Nanobody substitutions against an acylphosphatase from Borrelia garinii subsp. bavariensis

A lysine near the end of a helix is the landmark of this site on the acylphosphatase of Borrelia garinii subsp. bavariensis: all three CDRs of the starting nanobody meet it. Around it lie more charged helix residues, a short loop and a neighbouring strand. Every structure and every effect on binding described here is predicted by computation, and none is measured.

Target sequence: MYKQQYFISGKVQGVGFRFFTEQIANNMKLKGFVKNLNDGRVEIVAFFNTNEQMKKFEKLLKNGNKYSNIENIEKKTLDENYPFQFNNFKIYY

Starting nanobody: QVQLVESGGGLVQAGGSLRLSCAASGITVSSYIMAWYRQDPGKQRALVARIFYGGSTNYDDSVKGRFTISRDNAKNTVHLQMNSLKPEDTAVYYCNARDDLYDADYWGQGTQVTVSS

This is the structural model for those sequences.
């Protein structure tokens, strides 16, 4: 299981990017969340079963949707002490 | 094996134009933040132009309006169109590929650009 946290910079708020991310994640049956941050970034937490699944998701994030512009993606691996569990993938507010 | 090979440098008179090319192998340029840096004698490398994953661009103020970065995904190349060249643009120009997701940072060997008065 791969547990990843992403911080997305660029033109990523107010452009449907959280909805785009939710659609990708649900199509891939991922668990986690996507959320706007006060500093203008988007935070994503996603749990993956395989490395291939993780790389596919990351490539789709890099592409973005029609209205977004992805300038930077920071990635942090979450360890087993990460306290939150997820049954689905949701937009958090 | 990742390789970035710059070409298109040379000697040009002030006011002239050059087009630099960066041919990439071992990576797909659309999956990286691609950039051009230049190094003046005795100085550190400085950013000239950057093209992000989604295709937006960023330029140093000294070249804005004169230089254009572009990416050709079919040829797996990145270009720097350099117009209205000034003697101050004289430097070694380096192609850079960066992917923060995997801490990847690749550099070419550089190509010399010399702008004469």
């Amino acid at each position: 299981m791969y547990k990843q946290q992403y911080f997305i910079s660029g033109k990523v708020q107010g452009v449907g990017f959280r909805f785009f991310t939710e659609q990708i994640a649900n199509n891939m049956k991922l668990k986690g969340f996507v959320k706007n941050l006060n500093d203008g970034r988007v935070e994503i937490v996603a749990f993956f079963n395989t490395n291939e699944q993780m790389k596919k998701f990351e490539k789709l994030l890099k592409n973005g949707n029609k209205y977004s512009n992805i300038e930077n993606i920071e990635k942090k691996t979450l360890d087993e002490n990460y306290p939150f569990q997820f049954n689905n993938f949701k937009i958090y507010y | 094996q990742v390789q970035l090979v710059e070409s298109g440098g040379g000697l040009v008179q002030a006011g002239g134009s050059l087009r630099l090319s960066c041919a990439a192998s071992g990576i797909t340029v659309s999956s990286y933040i691609m950039a051009w840096y230049r190094q003046d004698p005795g100085k550190q490398r400085a950013l000239v132009a950057r093209i992000f994953y989604g295709g937006s661009t960023n330029y140093d103020d000294s070249v804005k309006g004169r230089f254009t970065i572009s990416r050709d995904n079919a040829k797996n190349t990145v270009h720097l169109q350099m117009n209205s060249l000034k003697p101050e643009d004289t430097a070694v120009y380096y192609c850079n590929a960066r992917d923060d997701l995997y801490d990847a940072d690749y550099w070419g060997q550089g190509t010399q650009v010399t702008v004469s008065s």

Residues are numbered sequentially along each chain, without an antibody numbering scheme. The landmark is the target's Lys62, which shares its helix with Lys55 and Glu58. The loop carries Asn69 and Ile70, and the strand carries Glu71, Asn72, Ile73 and Lys75.

In the starting model, Lys62 forms a salt bridge with the binder's Asp99, hydrogen-bonds to the backbone of Ser31 and lies against Tyr53. From the binder's CDR2, Phe52 rests on the target's Glu71 and Ser56 hydrogen-bonds to Asn69. From CDR3, Leu101 sits between helix and strand, while Tyr102 lies along the helix. Each step below makes one or more substitutions in the incumbent, meaning the best design so far, and is judged against it.

Step 1. I33A gives a predicted loss. The binder's Ile33, in CDR1, only grazes the target's Glu71, yet with alanine there the model no longer places the nanobody reliably. So faint a contact hardly explains the result. One possibility is that the larger side chain supports the neighbouring binder loops. The starting design remains the incumbent.

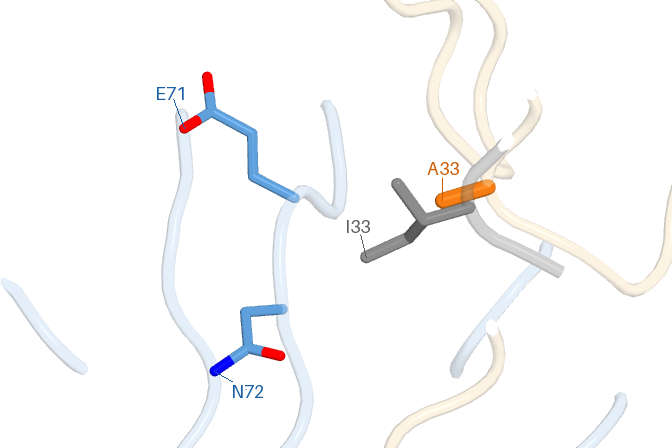
I33A near the target's Glu71 and Asn72, with the old side chain in gray, the new one in orange and target residues in blue. Throughout, dashed lines are the polar contacts of just the one model drawn; a bond that most other predictions lack is treated as absent in the text.

Step 2. With L101I, predicted affinity is higher. Leu101 in CDR3 touches the target's Tyr6, Glu58, Lys62, Ile73 and Lys75, and isoleucine keeps all of these except Tyr6. Next door, the binder's Asp100 now lies against the target's Asn72 and hydrogen-bonds to it. A hydrophobic residue makes sense at 101 despite the surrounding charges, because it can nestle against Ile73 and the carbon stems of lysine and glutamate. Isoleucine branches closer to the backbone and favors an extended conformation, which may help CDR3 line up with the target's strand. L101I is carried forward.

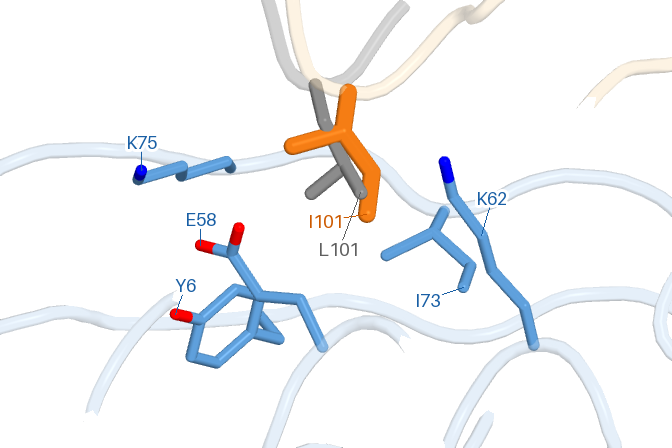
L101I among the target's Tyr6, Glu58, Lys62, Ile73 and Lys75.

Step 3. F52K/D100F makes the nanobody much less likely to bind, by the model. In the incumbent, Phe52 rests on the target's Glu71, while Asp100 hydrogen-bonds to Asn72 and to the backbone of Ile73. The variant has no dependable docked arrangement. Lysine might seem a natural partner for Glu71, but it gives up a flat packing surface, and phenylalanine at 100 has no side-chain group for those hydrogen bonds. Either substitution, or both, could be responsible.

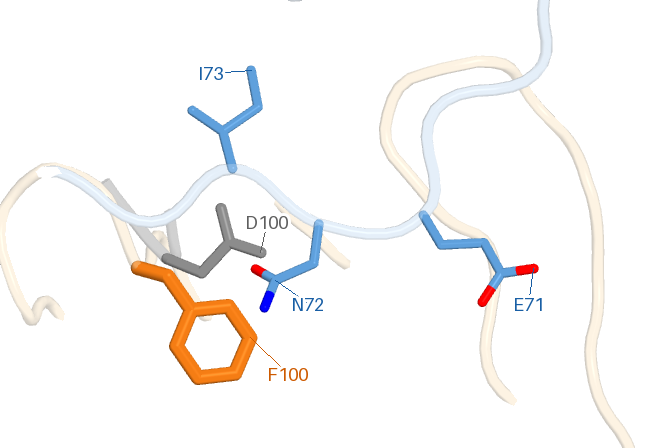
D100F beside the target's Glu71, Asn72 and Ile73.

Step 4. Y53N brings a large predicted loss. The ring of Tyr53 in CDR2 spans the target's Lys62 and Ile70, linking the helix to the loop. Asparagine is shorter and more polar, and with it the model cannot settle on a complex. The likely reason is that these two target side chains need a broad, mostly nonpolar surface to lie against. Tyr53 stays.

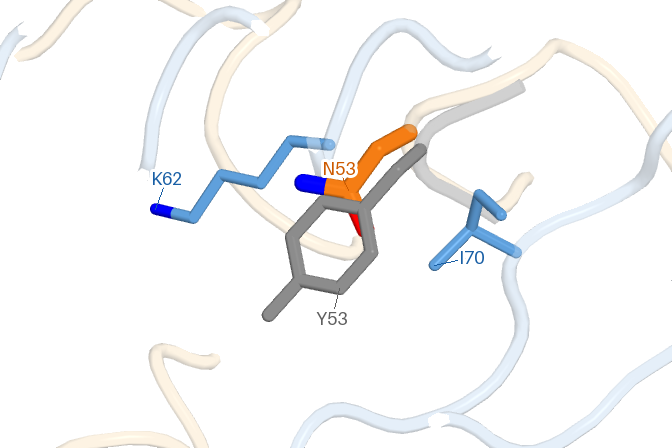
Y53N with the target's Lys62 and Ile70, the variant laid onto the earlier design's pose.

Step 5. For D100T the result is a large predicted gain. Threonine does what aspartate did in this CDR3 position: it touches the target's Asn72 and hydrogen-bonds both to that residue and to the backbone of Ile73. Elsewhere, the binder's Ser56 loses its hydrogen bond to Asn69, so the contacts alone do not account for the improvement. Plausibly, threonine keeps the useful polar interactions without the cost of tucking a negative charge into the interface near the target's Glu71. Its branched shape may also steady the loop. The incumbent now carries D100T and L101I.

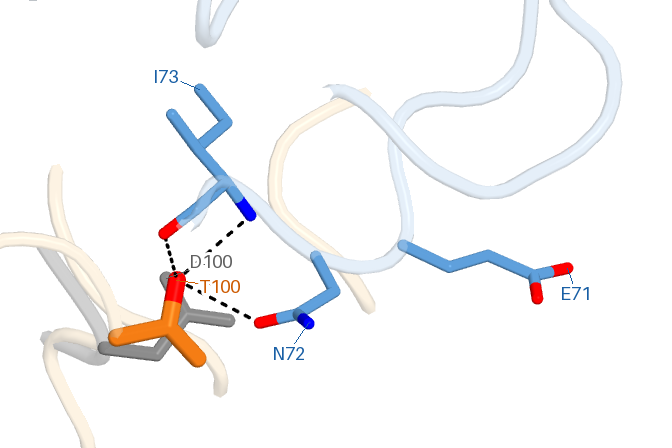
D100T next to the target's Glu71, Asn72 and Ile73.

Step 6. Predicted affinity is much lower with S56D/Y102P. Beforehand, the binder's Ser56 leans on the target's Asn69, and Tyr102 lies across Lys55 and Glu58 while hydrogen-bonding to Glu58 and Lys75. Afterwards the nanobody's position is uncertain. Proline removes both the ring and the hydroxyl and restricts the CDR3 backbone, while aspartate adds a charge at the CDR2 edge of the interface. This step cannot separate their effects, and neither is kept.

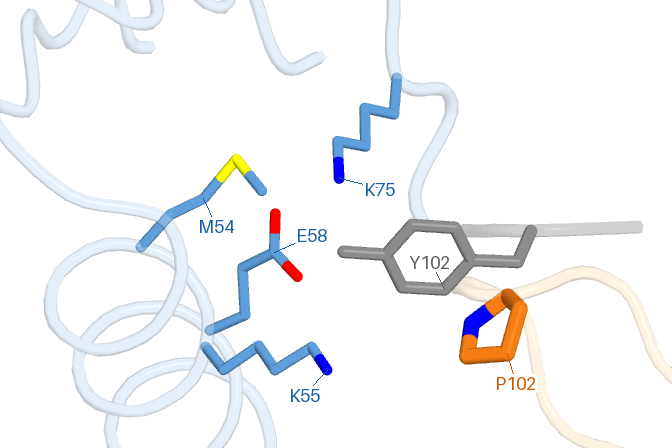
Y102P alongside the target's Met54, Lys55, Glu58 and Lys75.

Step 7. D103R leaves predicted affinity about the same. Neither the aspartate nor the arginine makes a lasting contact with the target. That probably explains why a full charge reversal passes unnoticed, even directly beside Tyr102 in CDR3. With nothing gained, the incumbent keeps Asp103.

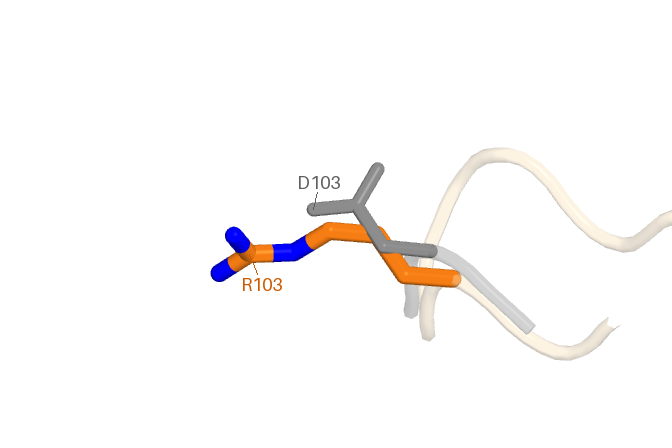
D103R, with no target residue close enough to be drawn.

Step 8. D99M produces a large predicted loss. The binder's Asp99 supplies the salt bridge to the target's Lys62, which a neutral methionine cannot form, and the model finds no convincing way to dock the variant. A reasonable inference is that Lys62, hemmed in by Tyr53 and Ile101, needs a countercharge at its tip. Compare steps 5 and 7: three aspartates in one loop respond quite differently to replacement, and the one that pays heavily is the one paired with a lysine. Asp99 is retained.

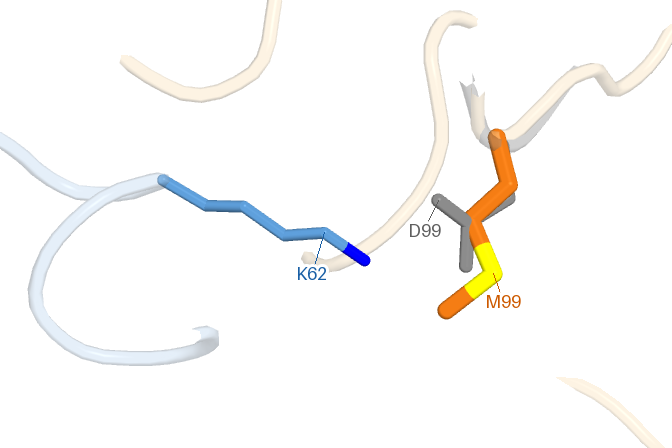
D99M and the target's Lys62, the variant laid onto the earlier design's pose.

Step 9. The I33L/F52L variant is less likely to bind, by the model. Leu33 brushes the target's Glu71 just as isoleucine did, and Leu52 keeps the Glu71 contact while also reaching Asn69. The rest of CDR2 adjusts: Ser56 trades its packing against Asn69 for a hydrogen bond, and Tyr53 loses touch with the target's Ile70. That slippage may outweigh the new contacts, though it cannot be assigned to one substitution. Keeping side chains hydrophobic does not guarantee the same fit, and the incumbent stands.

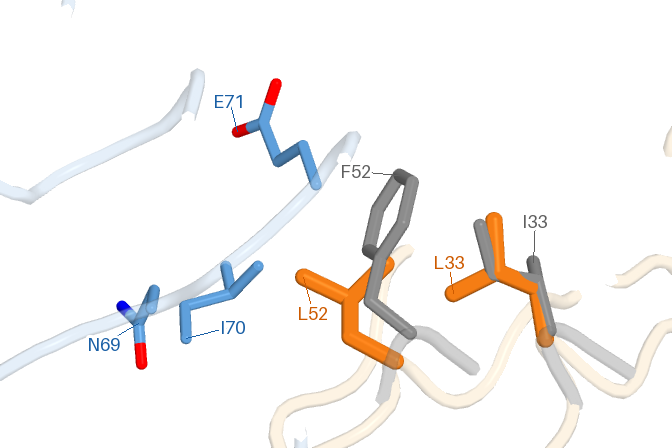
F52L and I33L with the target's Asn69, Ile70 and Glu71.

Step 10. Y53W/S56A yields a predicted gain. Tryptophan keeps the tyrosine's contacts with the target's Lys62 and Ile70 and extends to Asn72 and Ile73, so one binder side chain now touches helix, loop and strand. Ala56 rests on Asn69 as serine did. The wider ring is an attractive explanation, and it agrees with the poor showing of asparagine in step 4, but neither substitution is tested alone and the credit belongs to the pair. Both join the incumbent.

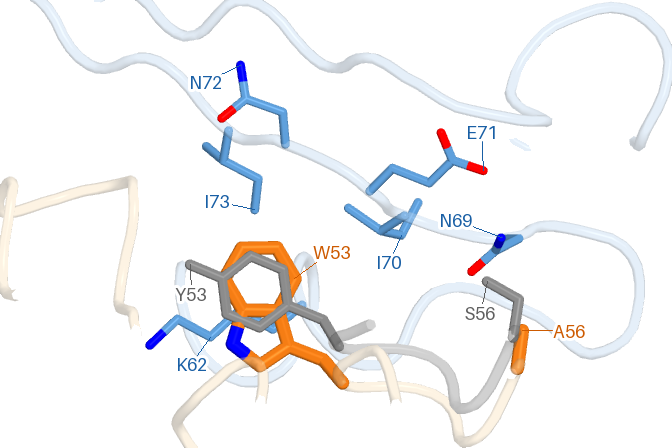
Y53W and S56A against the target's Lys62, Asn69, Ile70, Glu71, Asn72 and Ile73.

Step 11. With I101W, the design is far less likely to bind, by the model. Ile101 fits among the target's Glu58, Lys62, Ile73 and Lys75, and its backbone hydrogen-bonds to the backbone of Ile73. Tryptophan leaves the complex without a reliable geometry. This recess accepts leucine and isoleucine, so the double ring is probably too bulky and may push the two backbones apart. Ile101 stays in place.

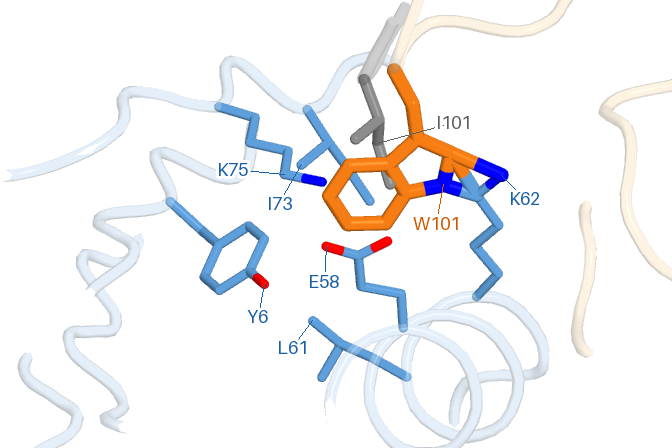
I101W amid the target's Tyr6, Glu58, Leu61, Lys62, Ile73 and Lys75.

Step 12. T100G lowers predicted affinity sharply. Glycine removes the side chain with which the binder's Thr100 engages the target's Asn72 and the Ile73 backbone, and the model loses confidence in the docking. Glycine may also make CDR3 too flexible. This refines step 5: being uncharged is evidently not enough, and the position seems to need a small side chain that can hydrogen-bond. The substitution is dropped.

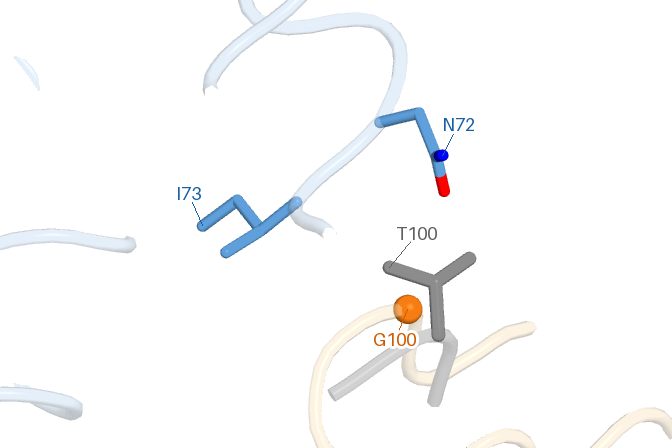
T100G beside the target's Asn72 and Ile73.

Step 13. F52Y comes out as a predicted loss. Tyrosine rests on the target's Glu71 just as phenylalanine does, so the contacts offer no explanation. The added hydroxyl picks up no hydrogen bond with the target and may simply be awkward to accommodate. The binder keeps Phe52.

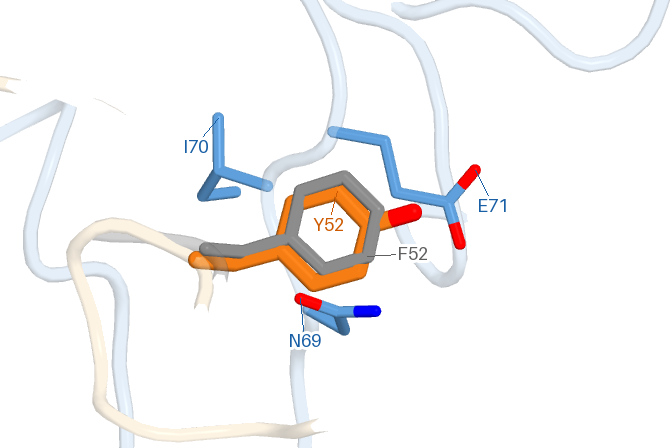
F52Y near the target's Asn69, Ile70 and Glu71.

Step 14. A large predicted loss follows F52L/Y102G. The binder gives up the ring on the target's Glu71 along with the tyrosine that engages Lys55, Glu58 and Lys75, and no trustworthy complex emerges. Leu52 is compatible with a docked model in step 9, which casts more suspicion on the glycine. However, that is a different background, and the two substitutions are not separated here. Neither is carried forward.

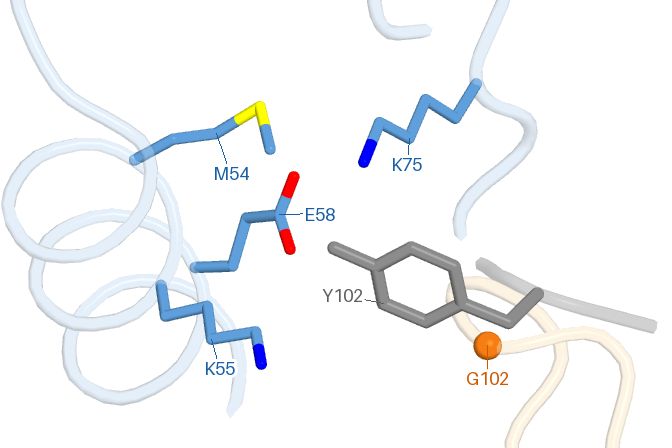
Y102G with the target's Met54, Lys55, Glu58 and Lys75.

Step 15. Y102L on its own makes predicted affinity much lower. Tyr102 lays its ring over the target's Lys55 and Glu58 and hydrogen-bonds to Glu58 and Lys75. With leucine, the model cannot place the binder with any assurance. Leucine offers nonpolar bulk but lacks the flat face, the reach and the hydroxyl, so hydrophobicity alone appears insufficient on this charged patch. The incumbent is unchanged.

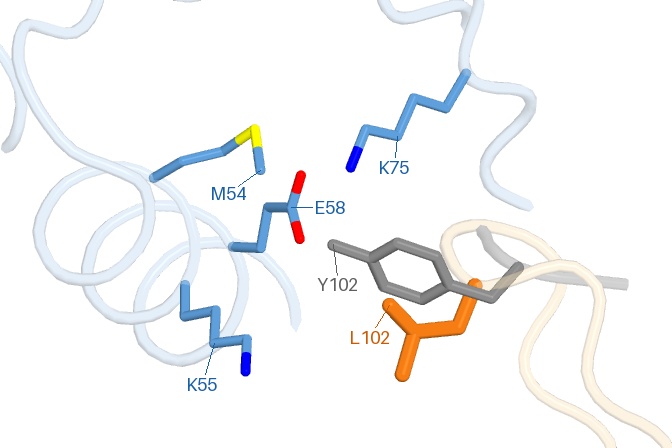
Y102L next to the target's Met54, Lys55, Glu58 and Lys75.

Step 16. Y102N is much less likely to bind, by the model. Asparagine can hydrogen-bond in principle, but here it holds no consistent contact with the target, and the tyrosine's links to Lys55, Glu58 and Lys75 are gone. It is probably too short to reach them. Taken with leucine, this suggests that the position needs both a long packing surface and a polar tip. Tyr102 is kept.

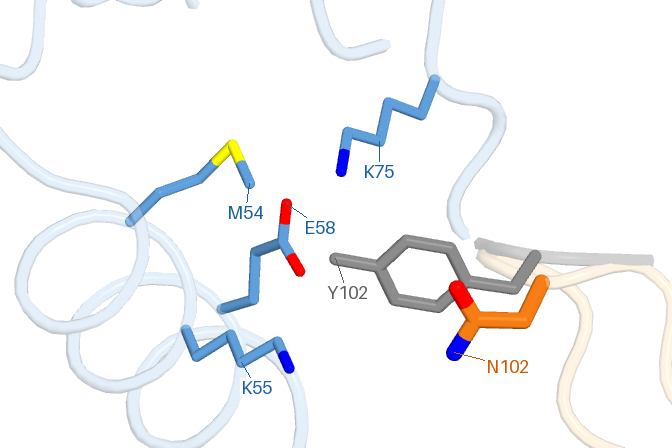
Y102N by the target's Met54, Lys55, Glu58 and Lys75.

The best design overall is the incumbent from step 10, Y53W/S56A/D100T/I101 being its four changed positions, with Ile101 replacing the original leucine. Its predicted affinity is far higher than that of the starting nanobody, and its interface is modelled with confidence.

Final nanobody: QVQLVESGGGLVQAGGSLRLSCAASGITVSSYIMAWYRQDPGKQRALVARIFWGGATNYDDSVKGRFTISRDNAKNTVHLQMNSLKPEDTAVYYCNARDTIYDADYWGQGTQVTVSS

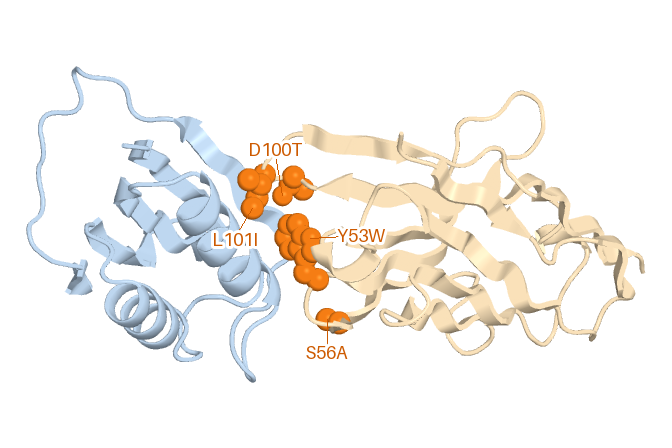
The whole final complex, with the target in pale blue, the binder in pale orange and the side chains that differ from the start as orange spheres.

For this target, the predictions favor a binder whose CDR3 positions 99 to 102 carry much of the interface, each with its own chemistry. Position 99 wants an acid to pair with the target's Lys62, and 100 a small neutral hydrogen-bonding residue, threonine, for Asn72 and the Ile73 backbone. Position 101 wants a compact branched hydrophobe, preferably isoleucine, between helix and strand. Position 102 wants tyrosine for Lys55, Glu58 and Lys75.

In CDR2, the predictions favor phenylalanine at 52 over the target's Glu71 and a large aromatic at 53 against Lys62 and Ile70, with tryptophan doing best in company with alanine at 56. Isoleucine at 33 is worth keeping despite its faint contact, while 103 tolerates either charge. They argue against removing the charge at 99, using glycine at 100, putting a bulky ring at 101, adding a hydroxyl at 52, or shrinking the aromatics at 53 and 102.